Mutating a minibinder against bacterial phosphofructokinase

The target is a bacterial ATP-dependent 6-phosphofructokinase.

Target sequence: MRKLAVLTSGGDSPGMNAAVRAAVRRAHFHEVQMFGVYHGYEGLMRGDIKEMSLGSVGDIIQRGGTILYSARSEAFKTEAGQQRAVEQLRAHEIEGLIVIGGDGSFRGAQKLTEKGFPTIGVPGTIDNDIPCTDFTIGFDTALNTVVEAIDKIRDTATSHERTYIIEVMGRDAGDLALWAGLAAGAESIMIPEASQDMDDIIERLHAGQRRGKKHSIIIVAEGVGSAASYAEAITKETGWETRVTVLGHIQRGGSPTAMDRMLASRMGAAAVDLLLEGKQDRMVGVQNNQIVDVDFQEALAKKHQLDLSIYQLARTLSI

Starting binder: MKKYKIKLNDKWYDMEVDYGKESAIVNKDNGKLSYEIDMAPKDEEDLKIKLRDYFKGFSVIIKE

Folding the sequences together gives this model.
Amino acid sequence: MRKLAVLTSGGDSPGMNAAVRAAVRRAHFHEVQMFGVYHGYEGLMRGDIKEMSLGSVGDIIQRGGTILYSARSEAFKTEAGQQRAVEQLRAHEIEGLIVIGGDGSFRGAQKLTEKGFPTIGVPGTIDNDIPCTDFTIGFDTALNTVVEAIDKIRDTATSHERTYIIEVMGRDAGDLALWAGLAAGAESIMIPEASQDMDDIIERLHAGQRRGKKHSIIIVAEGVGSAASYAEAITKETGWETRVTVLGHIQRGGSPTAMDRMLASRMGAAAVDLLLEGKQDRMVGVQNNQIVDVDFQEALAKKHQLDLSIYQLARTLSI
Amino acid sequence: MKKYKIKLNDKWYDMEVDYGKESAIVNKDNGKLSYEIDMAPKDEEDLKIKLRDYFKGFSVIIKE
Repeated sequence: MRKLAVLTSGGDSPGMNAAVRAAVRRAHFHEVQMFGVYHGYEGLMRGDIKEMSLGSVGDIIQRGGTILYSARSEAFKTEAGQQRAVEQLRAHEIEGLIVIGGDGSFRGAQKLTEKGFPTIGVPGTIDNDIPCTDFTIGFDTALNTVVEAIDKIRDTATSHERTYIIEVMGRDAGDLALWAGLAAGAESIMIPEASQDMDDIIERLHAGQRRGKKHSIIIVAEGVGSAASYAEAITKETGWETRVTVLGHIQRGGSPTAMDRMLASRMGAAAVDLLLEGKQDRMVGVQNNQIVDVDFQEALAKKHQLDLSIYQLARTLSI
Repeated sequence: MKKYKIKLNDKWYDMEVDYGKESAIVNKDNGKLSYEIDMAPKDEEDLKIKLRDYFKGFSVIIKE
């Protein structure tokens, strides 16, 4: 292979630029041309494809967001759109594509592979919800953002006896909520992977009140439902003022942590190596601190699993 | 910051929206329950769509 391309797709995830940088630099090390596809699959269909030099990725390892941008594309969901995307890649003589994104981005890559175009996926999402990898690029950065937000909320708690309900991202995965809740010492953590027991939550709040706590913190993963669904009951049963904070888009922002830069660098380089080895239709992942690759079909067919022993630990530490 | 009233089921609340900061703050009348929601509304139409989605299961009415 002499020419490869890379795109970023889906929501922003800190470390996407580090992964792009690694892909560009690894390709150049092997005397392979790397092309950036701008605006994801939409830009791919339009031919928004430009060769990248080493200078194109200078000083971006620490940058949040993505220098390639992304865009939703309804047209790419059609057979005609997918065929146009392949035609653009072939017109540029590109022989393989690296897709950085989540599960939806990987399903898009599979459509191109079904048309005979080699693709490799790199998991770039804050949700940490992709099977066959222990971590996704951006999860650690989002985790630290959530913990910092919780700490700031705790530090500004100046009125007596208040409940803070903090809703965090994760789609249908509880990873962000669980890890942030444990790291920040939340009284209760609500995740989609576990049953919600309002009586237990209320009793935990009351136990804290009896021990003289000045405030209480409940973390709610968005996959459970909106925090509003619980807020009125908690206010009524505790008698405390309740503040609901939905953190929203700040969870996708920020400069990537050292952990995310390391993961992105390892995965981005491995994606190039896989294409040069003649592999396709695979995701790069990390398992037990080893870079691995798995079939897209295997990765996308499995259900992401959360270690519920961590959830039970968090419950015992919230006394 | 733009000010609204929002009705959630049978009760009205004051709501403030900062389109520059991409947030909405909903306060209950007696101050016992409040919301601060980062939903990035682009304009009033987008705000209405996002608030109804967030508060689904509620009857939602928004008034300037």

All structures and binding effects here are model predictions, and experiments might show something different.

We begin with E36V... we write as E36→V + I37→Q, both in the binder's edge strand. E36 pairs through its backbone with target V244 and V246, while I37 rests against V246. There is reason to expect that this mutant binds more weakly. It cannot be placed reliably on the target. A polar glutamine may be a poor partner for V246, though the mutations are not tested apart. The starting design remains the template.

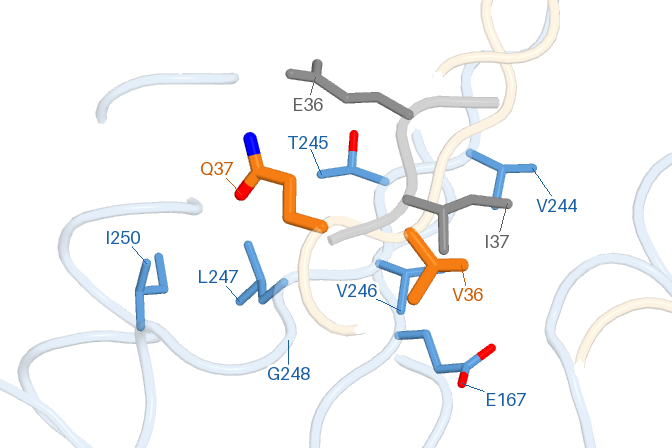
E36→V + I37→Q overlaid on the template's pose near target V244 and V246, with old side chains gray, new ones orange and target residues blue. Each close-up shows one of several predicted models, with close polar atoms joined by dashes; the description keeps to bonds found in a majority of the models.

Next comes L33→Y + Y54→F. Binder L33 lies against target A231, E232 and T242. Y54, on the binder's helix, hydrogen-bonds to target E167, S226 and A227 and touches A228 and V246. The predicted hold on the target is looser, and no convincing arrangement emerges. Phenylalanine lacks the hydroxyl that presumably engages E167, and tyrosine may be too bulky at 33.

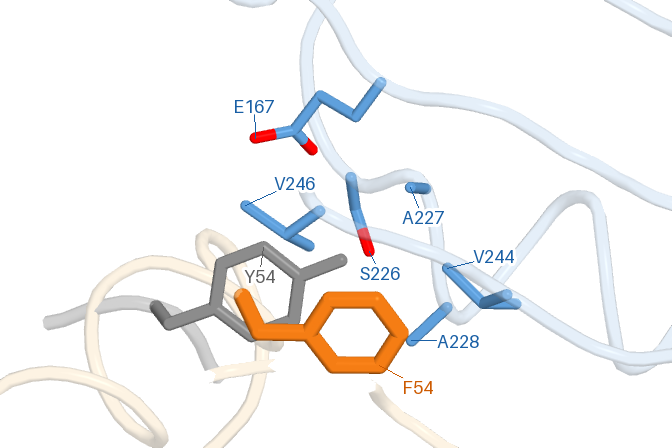
Y54→F beside target E167, S226, A228 and V246.

In K21→E + E36→D + D38→S + R52→Y, binder K21 and R52 have no lasting target contact. E36 and D38 pair with the target's strand, and D38 also reaches target L247, G248 and H249. Predicted affinity increases relative to the template. D36 forms a salt bridge with target R243, S38 keeps only its backbone bond to V246, and E21 and Y52 stay clear. The shorter acid may present its charge better to the arginine, but the gain belongs to the whole set, which becomes the template.

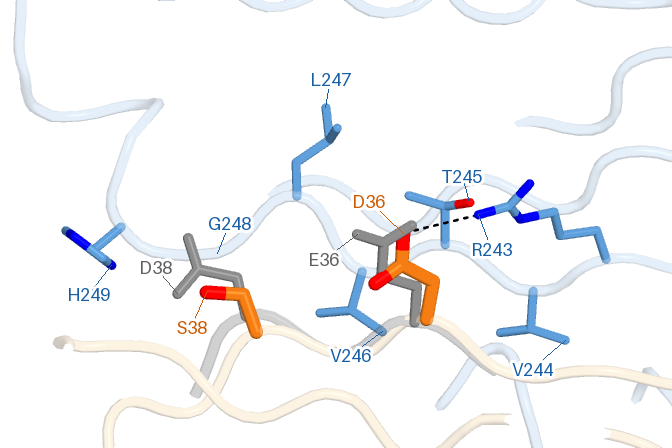
E36→D and D38→S along target R243 to H249.

L33→M + F55→Y changes the binder leucine touching target A231 and T242 and the phenylalanine covering target A228. In the model, this seems to hurt binding badly. The complex has no dependable pose. An added hydroxyl could be awkward beside a small nonpolar alanine, although the methionine may contribute.

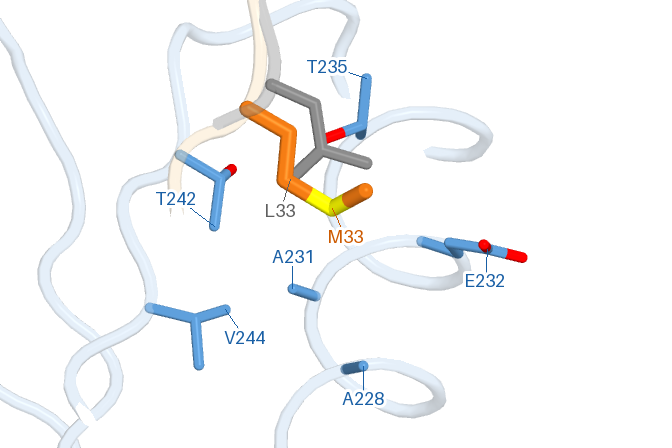
L33→M among target A231, E232, T235 and T242.

K32→R + L33→M replaces the same leucine and the preceding loop lysine, which touches target E241 and hydrogen-bonds to the backbone at G239 and T242. Honestly, this mutant looks like a step backward in the prediction. R32 keeps those bonds but trades E241 for T235 and G239, and M33 adds T235. These contacts do not explain the decline. Since methionine permits docking here, suspicion for the previous result shifts toward F55→Y.

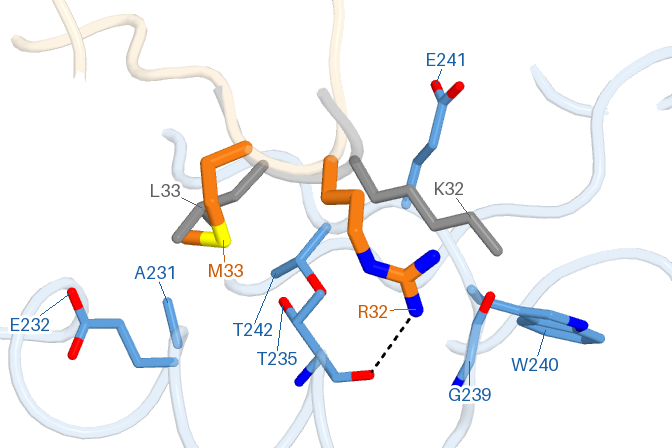
K32→R + L33→M near target T235, G239, E241 and T242.

K32→L + D36→E alters that lysine and the binder aspartate paired with target R243. For this variant, computed affinity declines. L32 touches target T235 and E241 but loses the bond to G239, while E36 keeps its backbone pairing without the salt bridge. Either lost polar interaction could be responsible.

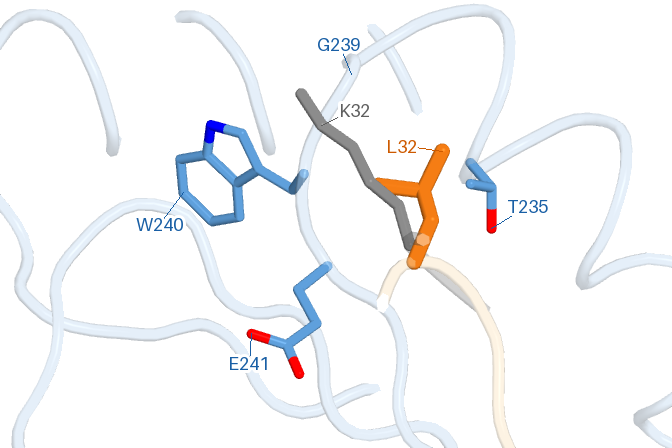
K32→L near target T235, G239 and E241.

With L33→Q + D36→S, the binder changes its contacts to target A231, T242 and R243. We can expect much weaker binding. The mutant finds no well-defined position, plausibly because it gives up both a hydrophobic side chain and the charge facing R243.

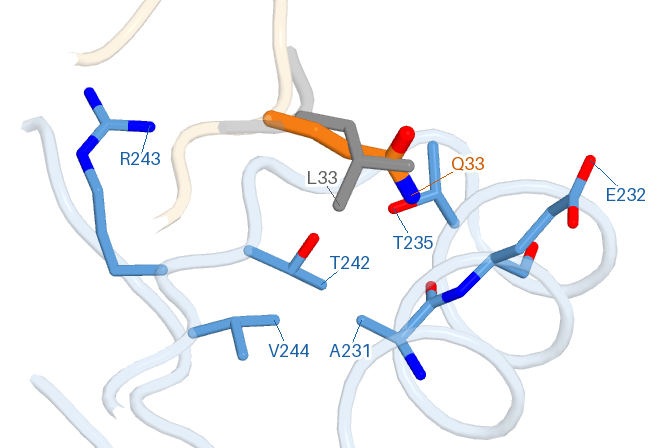
L33→Q near target A231, T235 and T242.

K32→G + S34→D + D36→E + S38→K runs along the binder edge, where the old residues make backbone bonds to target T242, V244 and V246, and D36 also engages R243. The modelled hold is far looser, and the docking is uncertain. Glycine might loosen the entry to the strand, and the altered charges may fit poorly, but no single cause can be picked out.

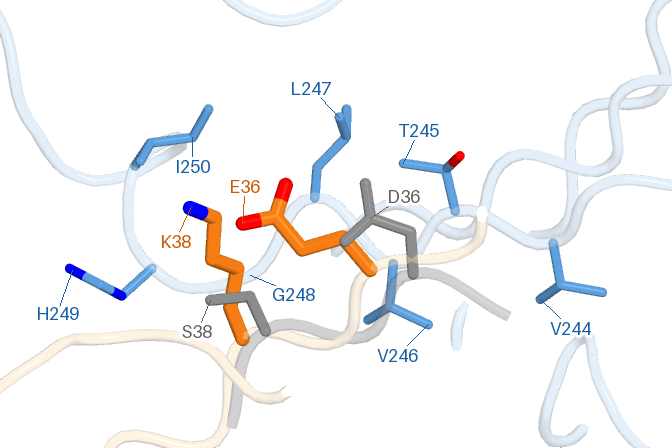
S38→K and D36→E overlaid on the template's pose along target V244 to H249.

K32→G + F58→A removes the binder lysine beside target E241 and the ring lying on target A228 and S229. Predicted affinity falls sharply against the template. No credible pose results. Alanine probably leaves A228 less well covered, and glycine adds flexibility next to the paired strand.

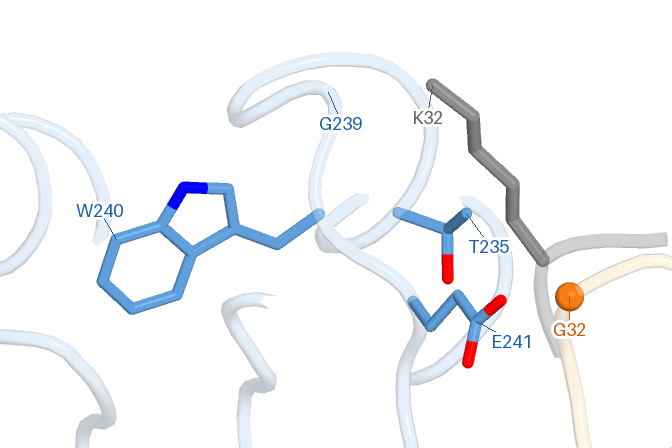
K32→G near target G239 and E241.

K32→H + D36→Y puts rings in place of the binder charges facing target E241 and R243. Computationally, this seems very harmful to binding. Backbone pairing survives and Y36 leans on target T245, but the G239 bond, the E241 contact and the salt bridge disappear. The new packing apparently cannot make up for them.

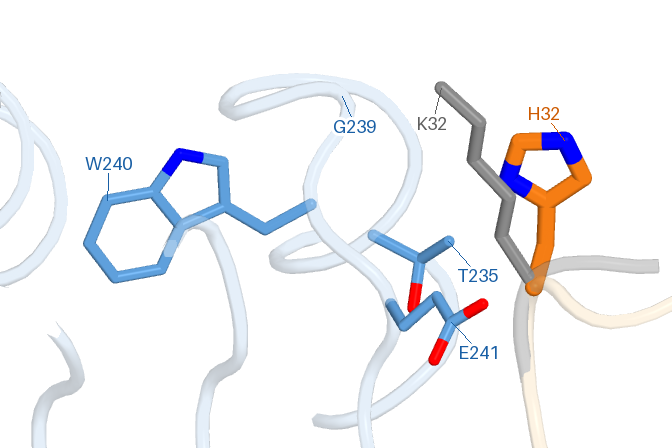
K32→H near target G239 and E241.

K28→A + D53→N involves a binder strand residue and a helix residue, neither in steady contact with the target. This mutant looks like a large improvement in predicted binding. The new residues also stay off the target. Elsewhere, binder Y35 gains target A231, while K32 loses E241 and F58 loses S229. These shifts hardly explain the gain, which may arise indirectly through the binder's fold. This is the new template.

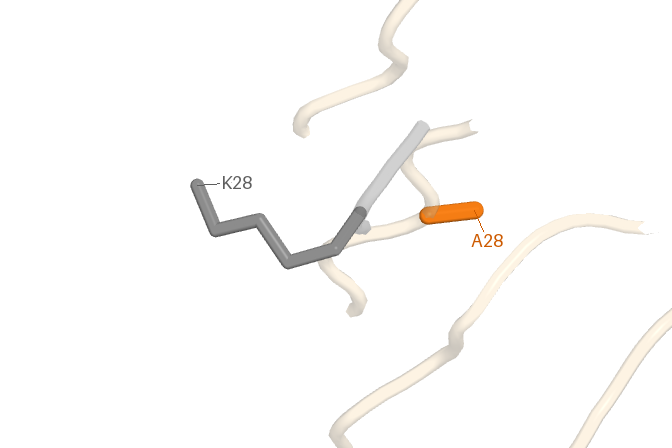
K28→A, with no target residue close enough to draw.

E22→G + V26→M likewise changes binder residues away from the target, in a loop and a strand. Computed affinity declines steeply. Neither new residue reaches the target, yet binder N9 and L33 lose target E232, and Y35 loses A231. Perhaps the scaffold is disturbed, though the contacts leave the cause open.

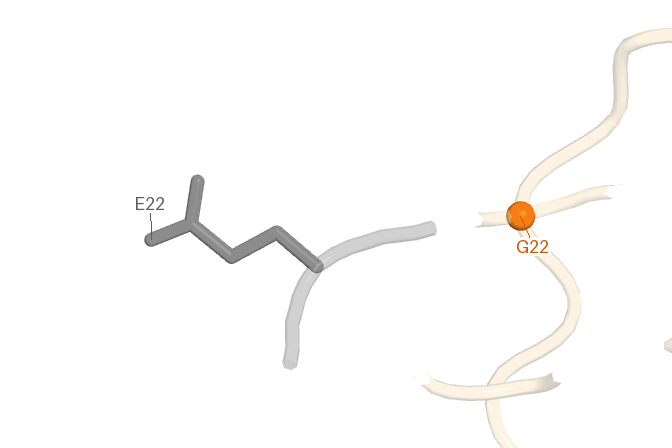
E22→G with the old binder overlaid on the new pose and no target residue near enough to show.

In G31→Y + L33→N, the binder glycine grazes target E241, and the leucine sits against A231, E232 and T242. The expectation is for much weaker binding. Y31 only brushes E241 and R243, while N33 hydrogen-bonds to T235 and T242. Binder S34 picks up target R243 and F58 regains S229, but Y35 loses A231. Burying an amide may cost more than its bonds repay, and the loop may also need glycine's flexibility.

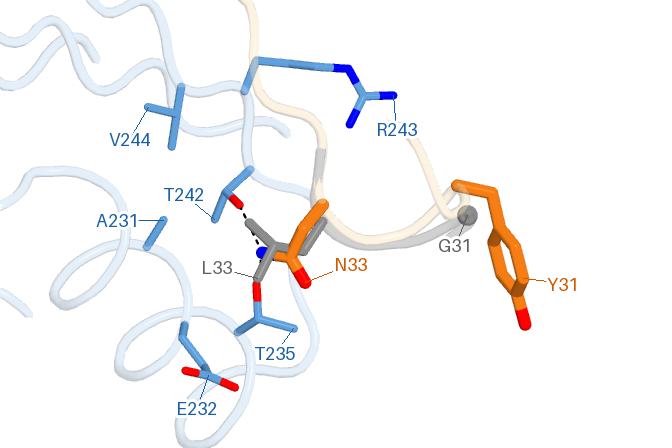
G31→Y + L33→N near target A231, T235, T242 and R243.

L33→V + P41→I changes that same leucine and a binder loop proline with no persistent target contact. The predicted hold is tighter. V33 now rests on target T235, I41 stays clear, and binder F58 regains S229. The binder's N9–E232, K32–G239 and Y35–A231 contacts with the target vanish, so they appear dispensable. Compact valine suits a strand and may fit better here, although P41→I could share the credit. Both mutations are kept.

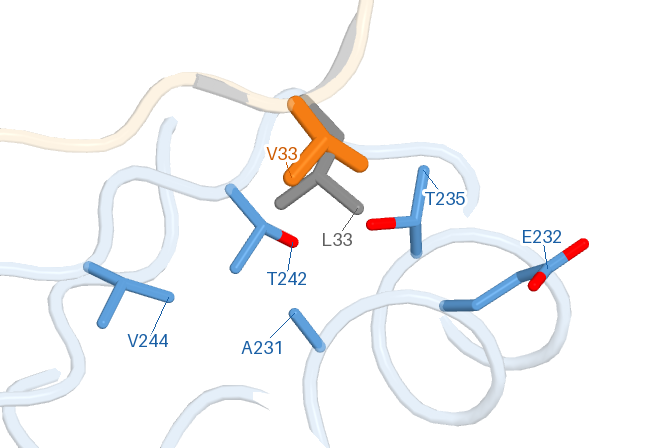
L33→V among target A231, T235 and T242.

That mutant is the best overall, with a confidently modelled interface and far better predicted binding than the start. It carries K21→E + K28→A + L33→V + E36→D + D38→S + P41→I + R52→Y + D53→N.

Final binder: MKKYKIKLNDKWYDMEVDYGEESAIVNADNGKVSYDISMAIKDEEDLKIKLYNYFKGFSVIIKE

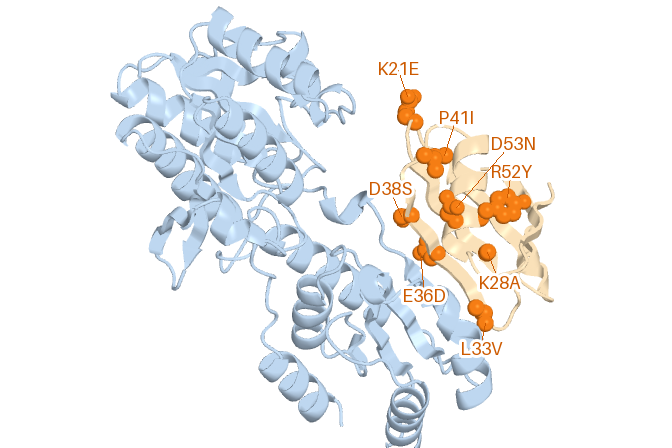
The final complex, with the target pale blue, the binder pale orange and side chains changed from the start as orange spheres.

The predictions favor a binder that extends the target's sheet, with the backbone of binder residues 32, 34, 36 and 38 bonding to target T242, V244 and V246. They favor a compact hydrophobic residue at binder 33 against target T235, isoleucine at 37 on V246, and aromatic cover for A228 from binder Y35, Y54, F55 and F58, with Y54 also bonding to target E167. Lysine at 32 and aspartate at 36 are worth retaining, although in the final model target R243 hydrogen-bonds to binder S34 and the salt bridge is absent.

Mutants with polar or aromatic residues at 33, glycine at 32, tyrosine at 55 or alanine at 58 all fare worse in the predictions, though always alongside other mutations. Binder D10 remains near the like-charged target E232, a possible repulsion that goes untested. Positions off the interface also deserve care, since changing them can move predicted binding strongly in either direction.